The target is the N-terminal domain of a bacterial protein of the phosphoserine phosphatase RsbU type. Its site is mostly helical, with a tyrosine and other nonpolar side chains lying beside a run of acidic ones, and the binder is a 120-residue nanobody.

Target sequence: MEKTGLCYEYVDLLRDYLESPEELDLYNASLLGKEFIRKGIGPEDIIEMHYKSIRKIFEEICPADEKDAFLKSFRILLEVMMAYGMAYKHYLDSVVPGSGR

Starting nanobody: QVQLQESGGGLVQAGGSLRLSCAASGSTSGINAMGWYRQAPGKEREFVAGILDIGFTDYADSVKGRFTISRDNDTVYLQMNSLKPEDTAVYYCAAAVRVRRRGREYEDYWGQGTQVTVSS

All structures and outcomes here are model predictions, not experimental findings. Numbering is sequential along each chain and follows no antibody scheme. Each mutant is made from the current lead, initially the starting nanobody, and compared with it.

The first mutant has glutamate in place of Tyr106, a CDR3 residue that rests against the target's Tyr8 and Glu9 and hydrogen-bonds to its Asp12. Predicted affinity turns out far lower. No reliable pose emerges, but repulsion from those two acids is a plausible cause.

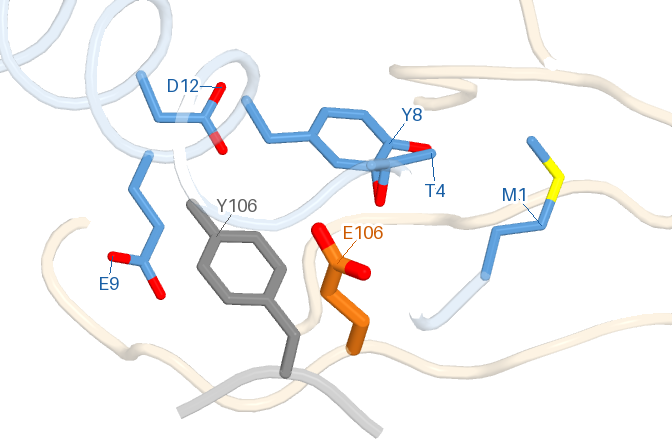
Glutamate in place of Tyr106 near target Tyr8, Glu9 and Asp12, with the old side chain gray, the new one orange and target residues blue. These views use one predicted model apiece and draw its polar contacts as dashes; the text counts only contacts that most of the models share.

Methionine in place of Tyr106 alters the same contact with target Tyr8, Glu9 and Asp12. The swap renders the nanobody a far weaker predicted binder, with an uncertain pose. Since methionine is neutral, losing the ring and hydroxyl appears costly even without repulsion.

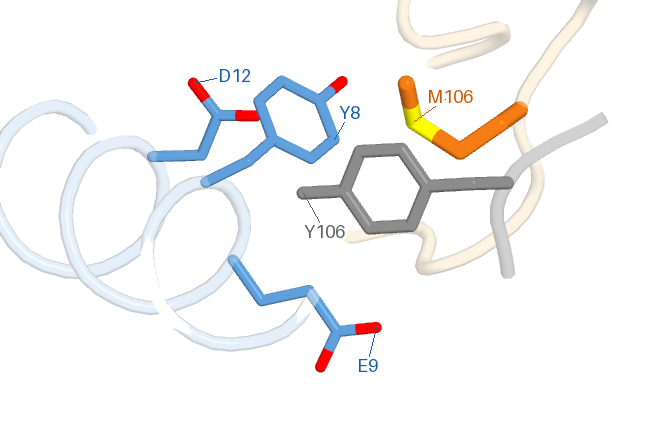
Methionine in place of Tyr106, with target Tyr8, Glu9 and Asp12.

Next comes tyrosine in place of Arg102 in CDR3. The arginine forms salt bridges with target Glu22 and Asp25, hydrogen-bonds to the target backbone at Asp16 and Ser20, and touches target Leu24. This mutant is predicted to associate less readily than the current lead. Its pose is unresolved, but this acidic patch probably favors a positive charge.

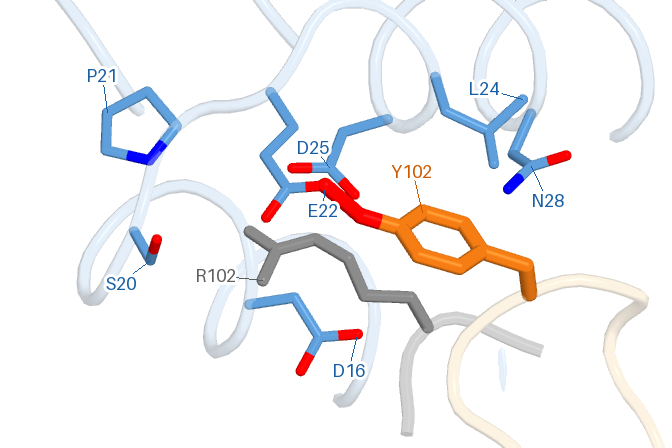
Tyrosine in place of Arg102, with target Asp16, Ser20, Glu22 and Asp25.

Glutamate in place of Asp53 lengthens a CDR2 side chain that pairs with target Arg15. The expected effect is little change in binding, and the swap is not kept. The salt bridge survives and contact with target Lys56 appears, but closeness to target Asp12 and Glu60 may offset any gain.

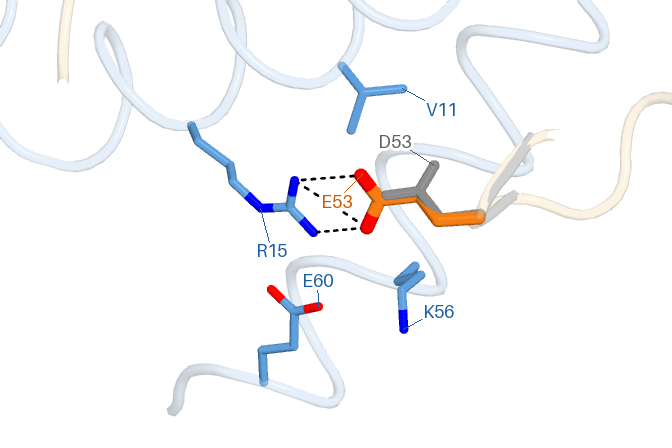
Glutamate in place of Asp53, with the old binder overlaid on the new pose near target Arg15, Lys56 and Glu60.

Asparagine in place of Arg102 puts a short, neutral side chain where arginine reaches target Glu22 and Asp25. Predicted binding goes down. Backbone hydrogen bonds link the new residue to target Asp16 and Asn28, but the salt bridges vanish, suggesting that polarity cannot substitute for charge.

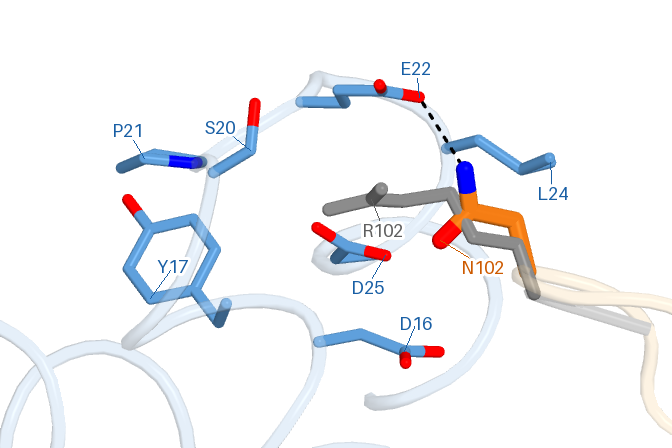
Asparagine in place of Arg102, with target Asp16, Glu22 and Asp25.

Serine in place of Leu52 shrinks a CDR2 residue lying against target Cys7 and Tyr8. Computed affinity turns out about the same, so leucine stays. Serine touches only the cysteine, while the binder's Ile54 and Phe56 pick up contacts that may compensate.

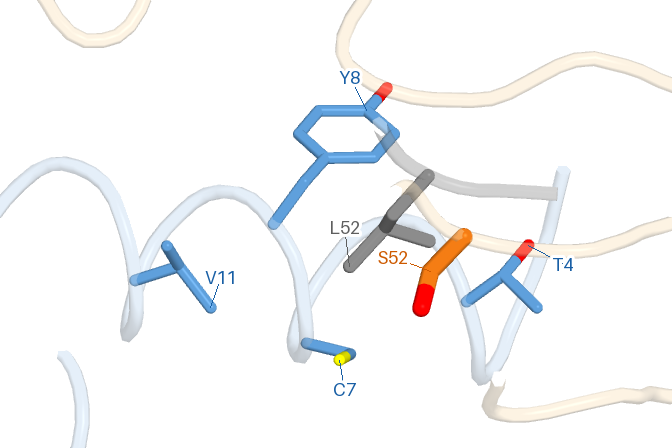
Serine in place of Leu52, with target Cys7 and Tyr8.

Aspartate in place of Ala96 changes a CDR3 residue that sits against target Tyr8. It renders the nanobody less potent in predicted binding. There is no dependable pose, though burying a charge against an aromatic ring is likely to be unfavorable.

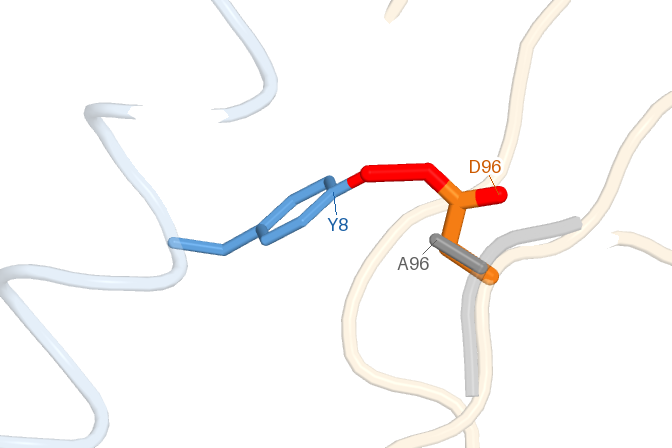
Aspartate in place of Ala96, with target Tyr8.

Methionine in place of Leu52 offers target Cys7 and Tyr8 a more flexible partner. The mutant is modelled to associate about as readily as the current lead, which stands. Methionine keeps those contacts and also reaches target Thr4 and Val11, so extra packing here seems to add little.

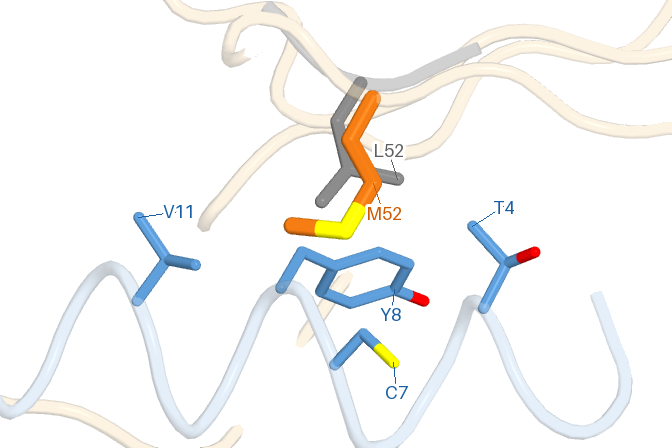
Methionine in place of Leu52, with target Thr4, Cys7, Tyr8 and Val11.

Phenylalanine in place of Arg102 brings a nonpolar ring to the position paired with target Glu22 and Asp25. The expected effect is weaker binding. The mutant cannot be placed with confidence, but as with tyrosine and asparagine, the missing charge is the likely reason.

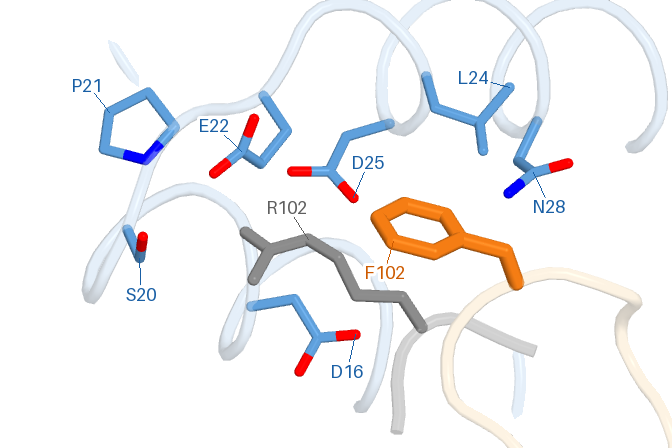
Phenylalanine in place of Arg102, with target Glu22, Leu24 and Asp25.

Methionine in place of Arg101 replaces the CDR3 residue that forms a salt bridge with target Glu19. Predicted binding stays roughly put, and the swap is not adopted. Methionine only grazes target Asp16, which suggests the lost bridge contributes little.

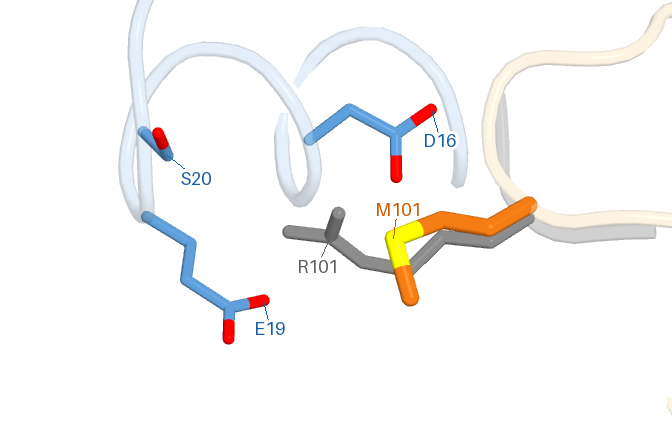
Methionine in place of Arg101, with target Asp16, Glu19 and Ser20.

Lysine in place of Arg98 keeps the charge of a CDR3 residue that lies along target Asp12 and pairs with target Asp16. Predicted affinity turns out far lower, and no trustworthy pose remains. Charge alone seems insufficient here: arginine's reach and flat, hydrogen-bonding guanidinium group may be needed.

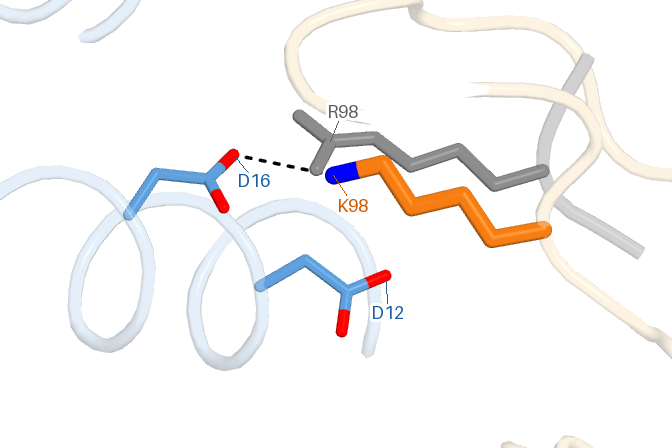
Lysine in place of Arg98, with target Asp12 and Asp16.

Valine in place of Ala96 enlarges the side chain facing target Tyr8. It renders the nanobody a stronger predicted binder, and this mutant becomes the current lead. Valine touches the same tyrosine, probably filling the space more fully without the cost of aspartate's charge.

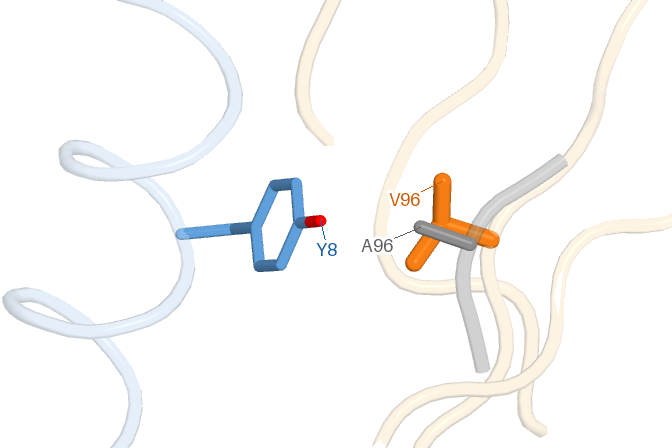
Valine in place of Ala96, with target Tyr8.

With Val96 retained, lysine in place of Arg102 presents a different cation to target Glu22 and Asp25. The mutant is predicted to associate more readily and takes over as the current lead. Lysine preserves the salt bridges and the bonds to the target backbone, and gains hydrogen bonds to target Ser20 and, through its own backbone, target Asn28. Its compact charged tip may fit this patch better.

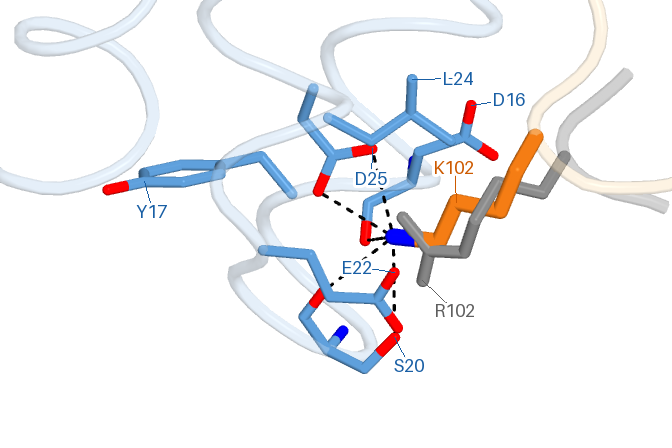
Lysine in place of Arg102, with target Asp16, Ser20, Glu22 and Asp25.

Arginine in place of Leu52 puts a long, charged side chain at the contact with target Cys7 and Tyr8. The expected effect is much weaker binding. Those contacts persist, but the binder's Lys102 loses its salt bridge to target Glu22. Because serine and methionine are tolerated, a bulky charge in nonpolar surroundings may be responsible, though the local contacts do not explain so large a drop.

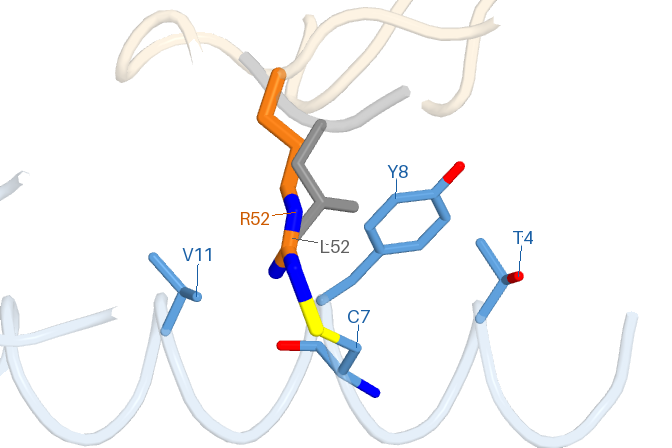
Arginine in place of Leu52, with target Cys7 and Tyr8.

Arginine in place of Asn32 changes a CDR1 residue that touches target Tyr8 and hydrogen-bonds to target Asp12. Predicted binding goes up, and the swap joins Val96 and Lys102 in the current lead. Arginine lies against both target residues and forms a salt bridge with the aspartate, which apparently outweighs the nearby like charge of target Arg15.

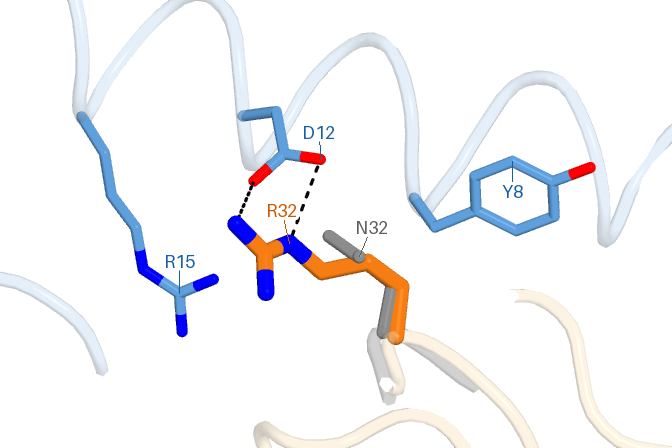
Arginine in place of Asn32, with target Tyr8, Asp12 and Arg15.

Valine in place of Ile54 trims a CDR2 side chain resting on target Val11. This mutant is computed to associate less readily than the current lead. Valine keeps that contact and adds target Lys56, but the binder's Phe56 loses touch with target Ser53 and Lys56. A small shift in how the loop sits could account for the decline.

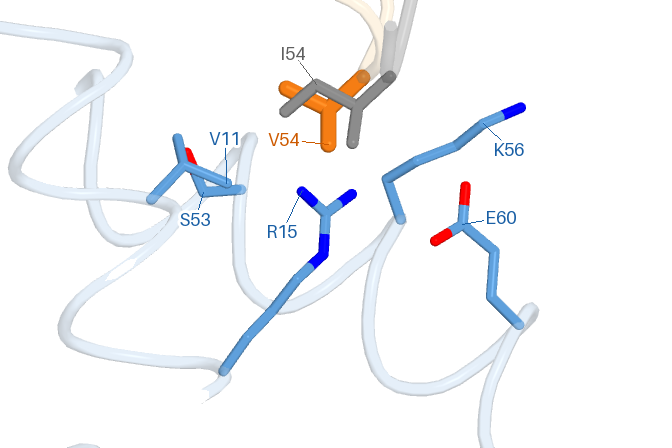
Valine in place of Ile54, with target Val11, Ser53 and Lys56.

Leucine in place of Tyr106 puts an aliphatic group where the tyrosine meets target Tyr8, Glu9 and Asp12. The expected effect is far weaker binding. Leucine touches only target Tyr8, and the hydrogen bond is gone. Together with glutamate and methionine, this points to a need for the ring, the hydroxyl or both.

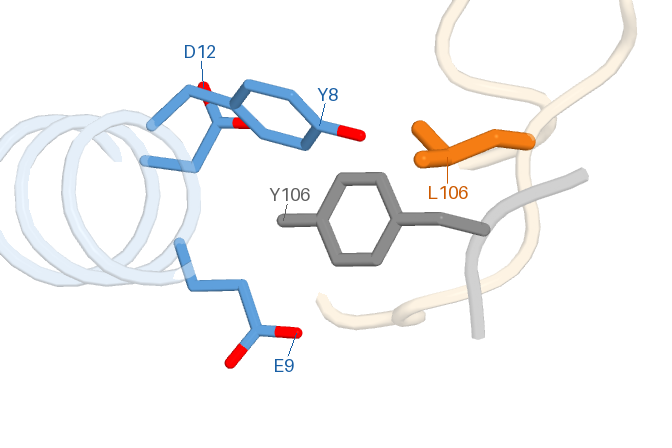
Leucine in place of Tyr106, with target Tyr8, Glu9 and Asp12.

The best design overall carries Arg32, Val96 and Lys102. It is predicted to bind far better than the starting nanobody, and its interface is modelled with confidence.

Final sequence: QVQLQESGGGLVQAGGSLRLSCAASGSTSGIRAMGWYRQAPGKEREFVAGILDIGFTDYADSVKGRFTISRDNDTVYLQMNSLKPEDTAVYYCAAVVRVRRKGREYEDYWGQGTQVTVSS

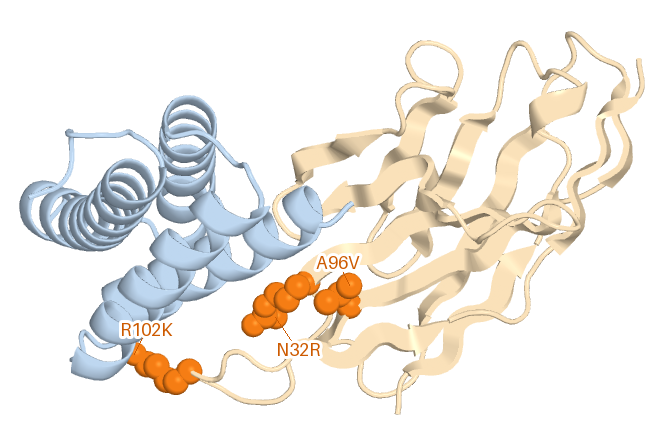
The whole final complex, with the target pale blue, the binder pale orange and the side chains that differ from the start as orange spheres.

The predictions favor a binder that surrounds the target's Tyr8 and meets the neighboring acids with well-placed positive charges. On the binder, that means a small nonpolar residue at 96, with valine ahead of alanine, and tyrosine at 106. It also means arginine at 32 and 98, facing target Asp12, and a cation at 102, preferably lysine, facing target Glu22 and Asp25. Arginine and lysine are not interchangeable, since positions 98 and 102 have opposite preferences.

Elsewhere on the binder, isoleucine is favored over valine at 54, while there is room for serine or methionine at 52, glutamate at 53 and methionine at 101. The predictions argue against an acid at 96, a neutral residue at 102 and, most strongly, arginine at 52, lysine at 98 or giving up Tyr106.